# A minibinder against a Bacteroidota nucleotidyltransferase domain protein

The target is a polymerase beta nucleotidyltransferase domain-containing protein from Bacteroidota.

Target sequence: MQLLQTHINQLTQACRAHQVEELYAFGSILTDKFTDESDVDLIVSIEANDPMDYAEHYFELKFEIERILDRGIDLLEAKAVKNPLFEKVVNQEKRVVYAKENKRVA

Starting binder sequence: QLKRIIKELKKFVKQEAKYNGGDEDVYHITFDYDKNGEPDLLYYLLKYLKEKAKKNKKAAALVEKIINEAQKGKLTVEEYDERLDEVIELIEKQ

The predicted pose of the binder on its target:
Amino acid sequence: MQLLQTHINQLTQACRAHQVEELYAFGSILTDKFTDESDVDLIVSIEANDPMDYAEHYFELKFEIERILDRGIDLLEAKAVKNPLFEKVVNQEKRVVYAKENKRVA
Amino acid sequence: QLKRIIKELKKFVKQEAKYNGGDEDVYHITFDYDKNGEPDLLYYLLKYLKEKAKKNKKAAALVEKIINEAQKGKLTVEEYDERLDEVIELIEKQ
Repeated sequence: MQLLQTHINQLTQACRAHQVEELYAFGSILTDKFTDESDVDLIVSIEANDPMDYAEHYFELKFEIERILDRGIDLLEAKAVKNPLFEKVVNQEKRVVYAKENKRVA
Repeated sequence: QLKRIIKELKKFVKQEAKYNGGDEDVYHITFDYDKNGEPDLLYYLLKYLKEKAKKNKKAAALVEKIINEAQKGKLTVEEYDERLDEVIELIEKQ
């Protein structure tokens, strides 16, 4: 988690530039097993009205985060988490990296 | 840029199998549709690749063939990897 906090301003800017609703970290980065050679596991929710915009944001966000962190990442889309056992594990372990604040209807 | 997009799409397919497919070697990756009838990310990524390849008619045709095969729900991780490598090889020959 320290790696993400070190770069949190750049990560936040990248998320804002790519219509990110939420970005979570999971996997080894949350544990003592994380090393300088570990990939970073992230889950993203991107808000886009057009499929081509969605795909562009996904690829460009991935490229930008890899540049920021200087390492490979696994970037999962939140809707693509389909395995119930994996979904349960992720929901218990994930940590928020970025969340766009949504206005509430009062 | 096109070659980079293809390499990332190959990584995406392997990522999907790793996190959603379990340990089965023959996991088939298809377009899933949610309750609103919207296709999943793989469809959008393949369509994006086709659009970026539009100036290369042979490459775009190969990508369209991949999309059509994926709609039938029969491609494995290895088959996606092979098809995407064919697109890369075609681009490198030009």

All structures and binding changes described here are computational predictions, not experimental observations.

## 1. Q15W and Y48H

The binder variant carrying Q15W and Y48H is predicted to be a large regression from the starting design, which remains the baseline, the best design so far. In the binder's first helix, W15 reaches target F86 but gives up the glutamine's hydrogen bond to the backbone of target L75. Nearby, binder K18 and Y19 lose their polar bonds to the target. In the second helix, the smaller H48 no longer reaches target M52. Either replacement could be responsible.

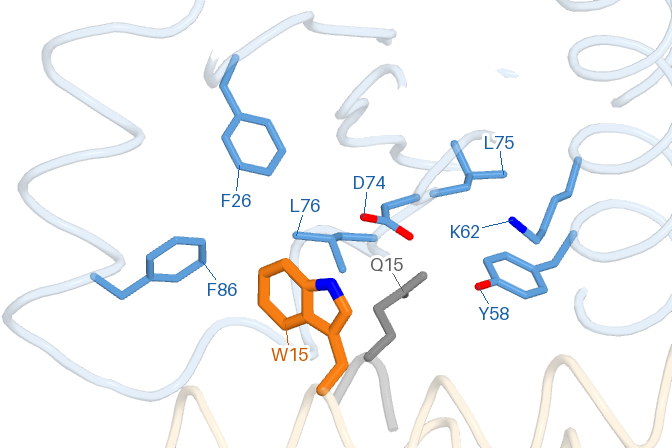
Binder replacement Q15W, with the old side chain gray, the new one orange, and target residues including D74, L75, L76 and F86 blue. Dashes in these pictures mark polar contacts in a single prediction; the text goes by what most predictions agree on, which may be fewer bonds.

## 2. Q15L and L41Y

Versus the baseline, the variant with Q15L and L41Y is predicted to bind better, and both replacements are carried forward. Binder Y41 keeps the leucine's contacts with target Y54 and E77 and trades Y58 for K79 and A80, plausibly through its longer reach. Binder L15 retains only the packing against target D74. Binder K18 and Y19 lose the same polar bonds as in the first variant, so those bonds appear dispensable.

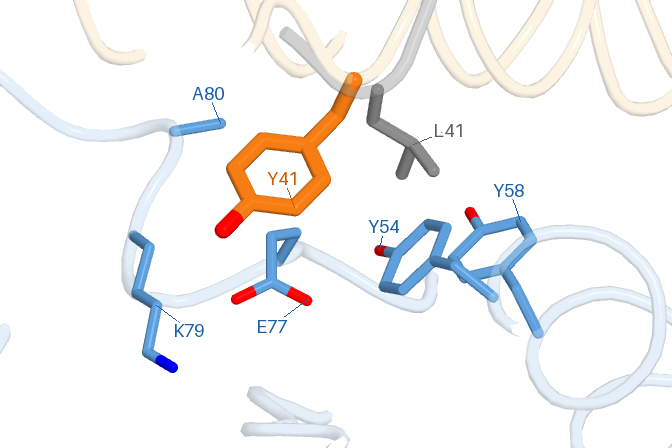
Binder replacement L41Y among target Y54, Y58, E77, K79 and A80.

## 3. L9W, G22Y and Y41F

Together, L9W, G22Y and Y41F greatly weaken predicted binding, and the baseline stands. Lacking the hydroxyl, binder F41 leaves target K79 and A80 and returns to Y58, while binder L45 loses target Y54, A55 and Y58. Binder W9 and Y22 add bulk but only graze the target. The second helix seems less well seated, though the missing hydroxyl cannot be singled out as the cause.

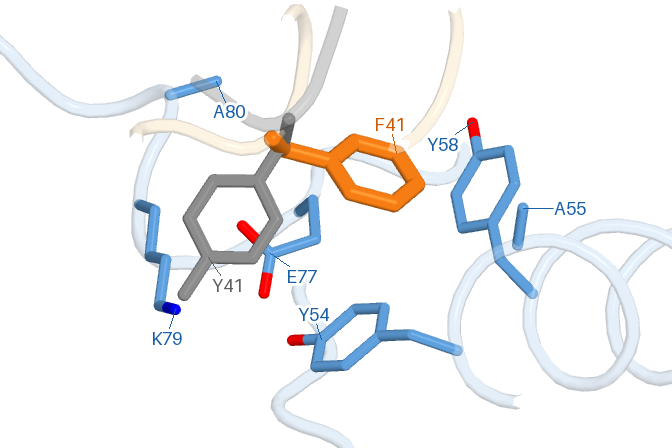
Binder replacement Y41F beside target Y54, Y58, E77, K79 and A80.

## 4. E16I, Y41Q and L45F

Following E16I, Y41Q and L45F, modelled binding is reduced, and none is kept. Binder Q41 holds target Y54 and E77 but loses K79 and A80, suggesting that a flexible amide covers this patch less well than tyrosine. Binder F45 meets the same residues as the leucine did, and I16, like the glutamate before it, merely brushes target A80.

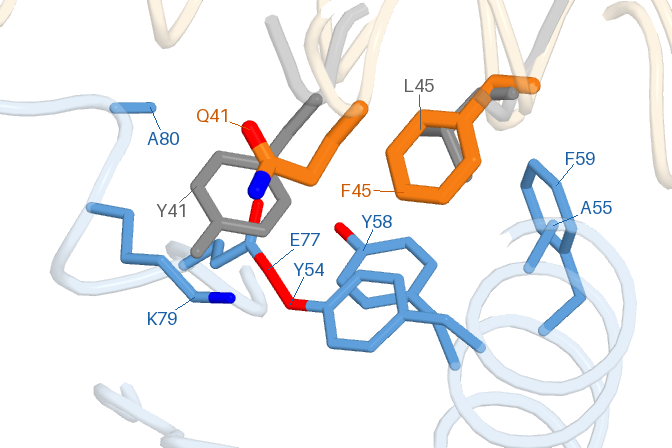
Binder replacements L45F and Y41Q with target Y54, A55, Y58, F59 and E77.

## 5. E8K and L45A

Predicted engagement of the target wanes sharply with E8K and L45A, so the baseline is unchanged. The variant cannot be placed reliably on the target, leaving only the old contacts as evidence. In the baseline, binder E8 forms a salt bridge with target K62, which a lysine might repel. Binder L45 lies against target Y54, A55, Y58 and F59, a hydrophobic surface that alanine would probably underfill.

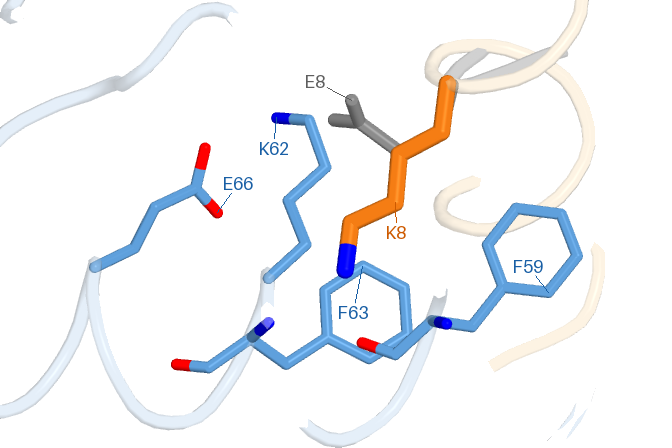
Binder replacement E8K, laid onto the baseline pose, near target F59, K62, F63 and E66.

## 6. E8A and G21N

Binding after E8A and G21N is computed to improve, and this variant becomes the baseline. Binder A8 still touches target F59, K62 and F63. It gives up the salt bridge to K62 but also removes a negative charge close to target E66, and binder K11 gains a salt bridge with target D74. A small neutral group may suit this mix of aromatic rings and charges. Binder N21 makes no lasting contact, and its contribution is unresolved.

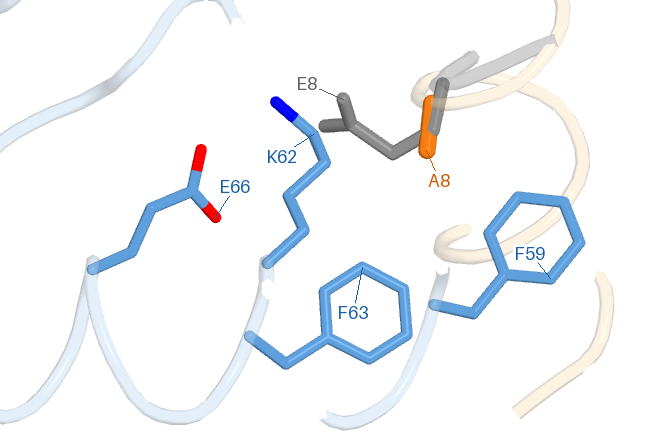
Binder replacement E8A facing target F59, K62, F63 and E66.

## 7. R4S, L15E and N20L

The combination of R4S, L15E and N20L marks a large predicted regression and is dropped. Binder E15 brings a carboxylate close to target D41 and D74, where repulsion is likely. Binder N20 hydrogen-bonds to the backbone of target A80, K82 and N83, whereas leucine, with no side-chain amide, hardly meets that segment. Binder S4 preserves the contact with target F63, making the other two replacements likelier causes.

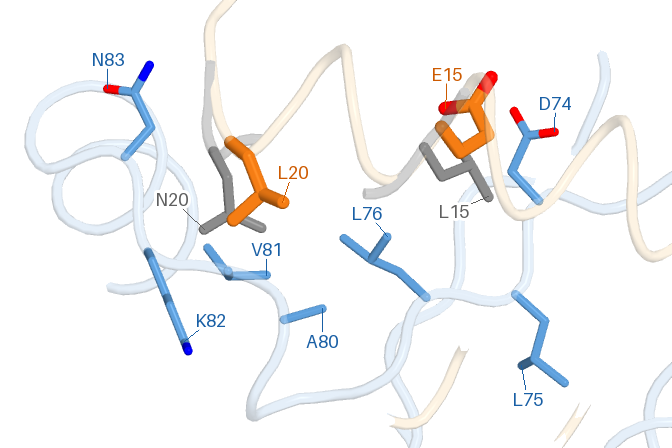
Binder replacements N20L and L15E along target D74 to L76 and A80 to N83.

## 8. L9R, N36E and E51F

Versus the baseline, the variant with L9R, N36E and E51F is expected to bind far worse, and it is set aside. No dependable bound arrangement emerges. In the baseline, binder L9 and N36 only skim target F59 and K82, respectively, and binder E51 rests on target M52, so the old contacts explain little. Arginine in place of a hydrophobic helix residue might disturb the binder's own packing.

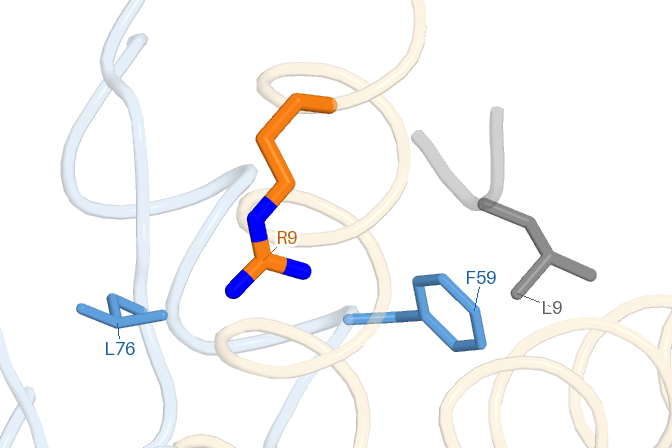
Binder replacement L9R, laid onto the baseline pose, with target F59 and L76.

## 9. A8K, Y19F and Y41L

A8K, Y19F and Y41L jointly weaken predicted binding by a wide margin, and the baseline holds. Binder K8 keeps target F59 but loses K62 and F63, consistent with repulsion between the lysines. Returning binder position 41 to leucine again exchanges target K79 and A80 for Y58. Binder F19 retains target F26 and L76 and adds F86, so the contacts point more toward positions 8 and 41.

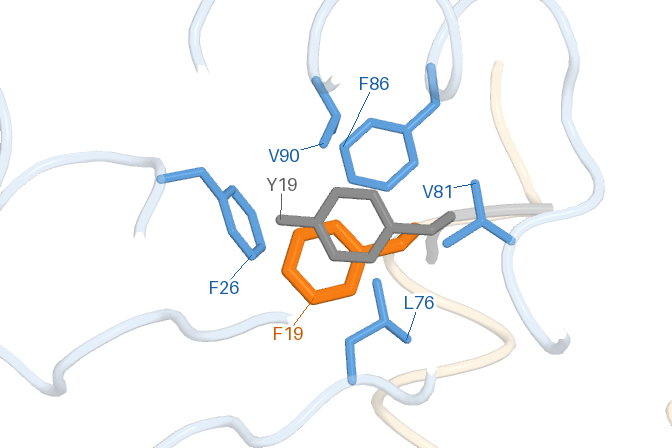
Binder replacement Y19F among target F26, L76, V81 and F86.

## 10. R4K, L9F and Y48D

Following R4K, L9F and Y48D, computed binding is greatly reduced, and none is retained. Binder Y48 spans target M52, A55, E56 and F59, whereas aspartate reaches only the first two. A short acid is probably a poor match for a largely hydrophobic surface that already carries a glutamate. Binder K4 still meets target F63, and F9 makes firmer contact with target F59, evidently without compensating.

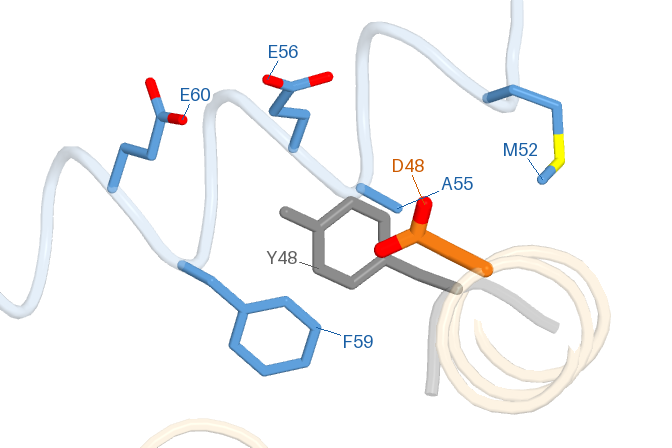
Binder replacement Y48D against target M52, A55, E56, F59 and E60.

## 11. Q1S, E16V and Y44A

With Q1S, E16V and Y44A, predicted engagement intensifies, and all three join the baseline. Binder V16 settles against target A80, where the glutamate had no stable contact, and binder Y19 gains target V81 and a backbone hydrogen bond to N83. Binder A44 keeps target P51 but releases Y54, while binder K47 reaches target M52. Binder S1 has no steady partner. Added nonpolar contact at 16 and reduced bulk at 44 may both help the fit.

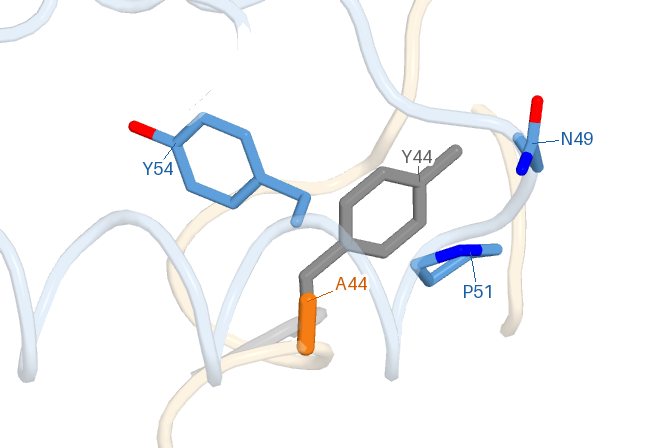
Binder replacement Y44A near target N49, P51 and Y54.

## 12. A8L, K11P and L45V

Binding after A8L, K11P and L45V is predicted to fall steeply, leaving the baseline in place. The model finds no trustworthy placement for this variant. Proline cannot reproduce the salt bridges from binder K11 to target D39 and D74 and, lacking a backbone amide hydrogen, probably distorts the first helix. Crowding at binder position 8 or shortened reach at 45 could add to the loss.

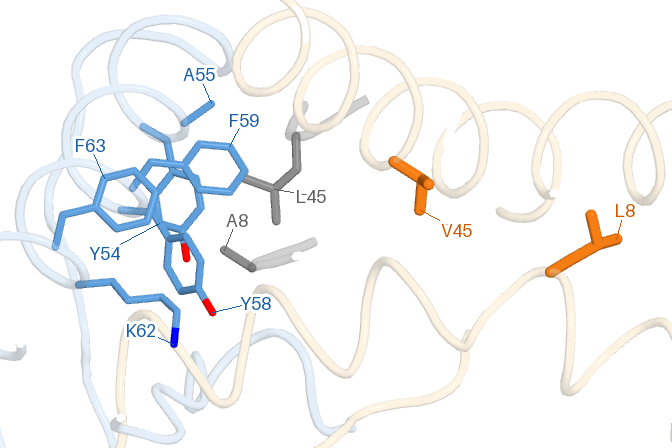
Binder replacements A8L and L45V, laid onto the baseline pose, with target Y54, Y58, F59, K62 and F63.

## 13. Y41K, A44N and L45V

The variant with Y41K, A44N and L45V is a predicted regression from the baseline and is not adopted. Binder K41 reaches the same target residues as the tyrosine, and N44 regains target Y54. Binder V45, however, keeps only target F59, losing Y54, A55 and Y58. The short, branched valine is the most visible suspect, although lysine may also pack less effectively than a ring.

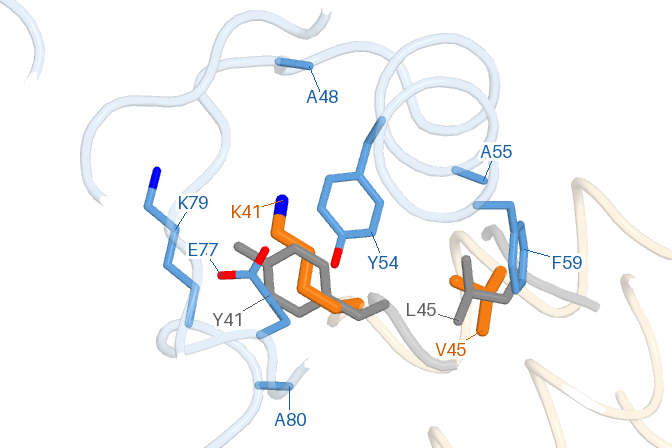
Binder replacements Y41K and L45V beside target Y54, A55, F59, E77, K79 and A80.

## 14. R4F and L15V

Versus the baseline, the variant with R4F and L15V is modelled to bind worse, and neither is kept. Binder F4 still lies against target F63 but cannot form the arginine's salt bridge with target E66. Binder V15 shifts from target D74 to L76. Both the lost charge pair and valine's lower preference for helices could contribute.

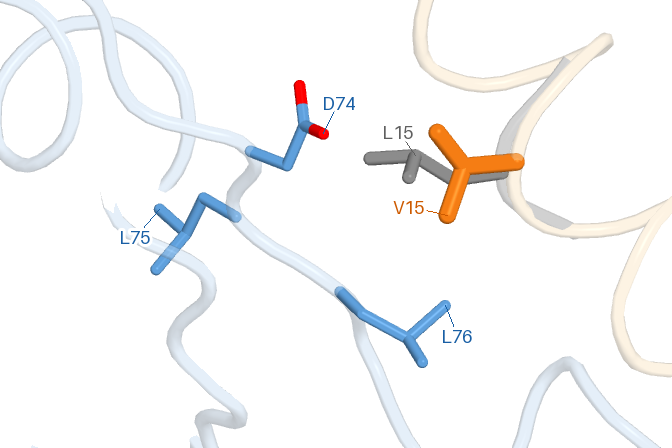
Binder replacement L15V next to target D74, L75 and L76.

## 15. L9M, L15M and Y33I

L9M, L15M and Y33I together weaken predicted binding, so the baseline stays. Both methionines add contacts: binder M9 with target F59, and binder M15 with target L75 and L76 alongside D74. In a binder loop, I33 loses the tyrosine's packing on target P51 and only grazes N49. That loss, or the cost of ordering flexible methionines, may outweigh the added contact.

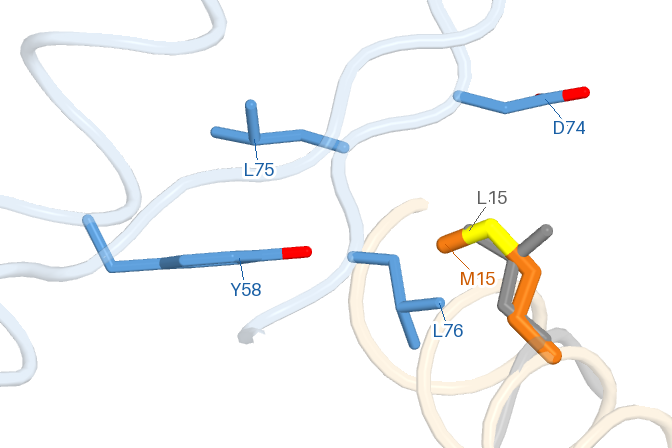
Binder replacement L15M with target Y58, D74, L75 and L76.

## 16. F12M, Y19I and Y48H

Following F12M, Y19I and Y48H, expected binding is strongly reduced, and the baseline is retained. Binder M12 scarcely reaches target Y58, on which the phenylalanine rests. Binder I19 loses target F26 and V81, and binder H48 again loses target M52. Broad rings seem to cover these hydrophobic patches better, though the individual costs cannot be separated.

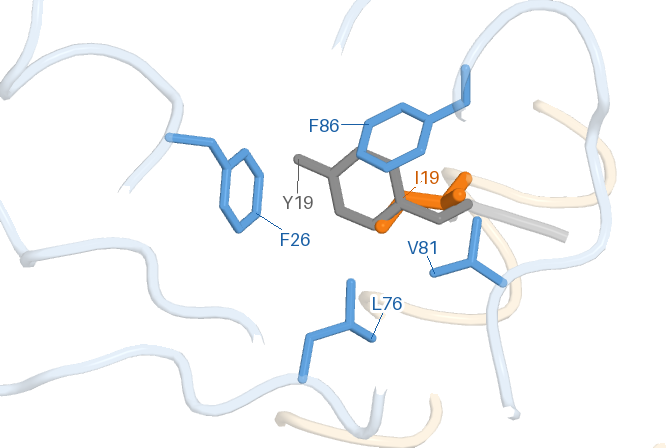
Binder replacement Y19I among target F26, L76, V81 and F86.

## The best design and what the predictions favor

The best design is variant 11, which carries Q1S, E8A, Q15L, E16V, G21N, L41Y and Y44A. It is predicted to bind far better than the starting design, and its interface is modelled with confidence.

Final binder sequence: SLKRIIKALKKFVKLVAKYNNGDEDVYHITFDYDKNGEPDYLYALLKYLKEKAKKNKKAAALVEKIINEAQKGKLTVEEYDERLDEVIELIEKQ

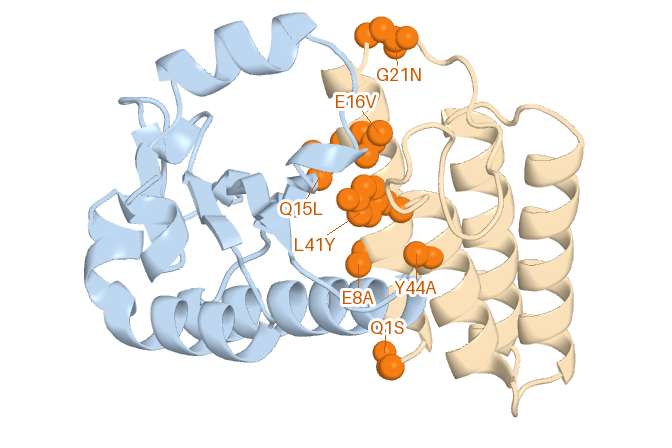
The whole final complex, with the target pale blue, the binder pale orange, and side chains that differ from the start as orange spheres.

Because every variant combines replacements, the preferences of single positions are inferences. Along the target helix from P51 to F63, the predictions favor hydrophobic coverage: binder F12 on target Y58, leucine at binder position 45 across target Y54, A55, Y58 and F59, and binder Y48 reaching from target M52 to F59. Tyrosine at binder position 41 links target Y54 to E77, K79 and A80. Among these large groups, small alanines suit binder positions 8 and 44.

Around the target's strand and loops, the predictions favor leucine at binder position 15, valine at 16, an aromatic ring at 19 against target F26, L76 and F86, and asparagine at 20 to hydrogen-bond with the target backbone. Positive side chains at binder positions 4 and 11 complement target E66 and the D39 and D74 pair, respectively.

The predictions disfavor variants that put acids at binder positions 15 or 48, lysine at 8, proline within the first helix, or shorter side chains at 45, as well as those that replace L9 or remove the six-membered rings at 12, 19, 33, 41 or 48.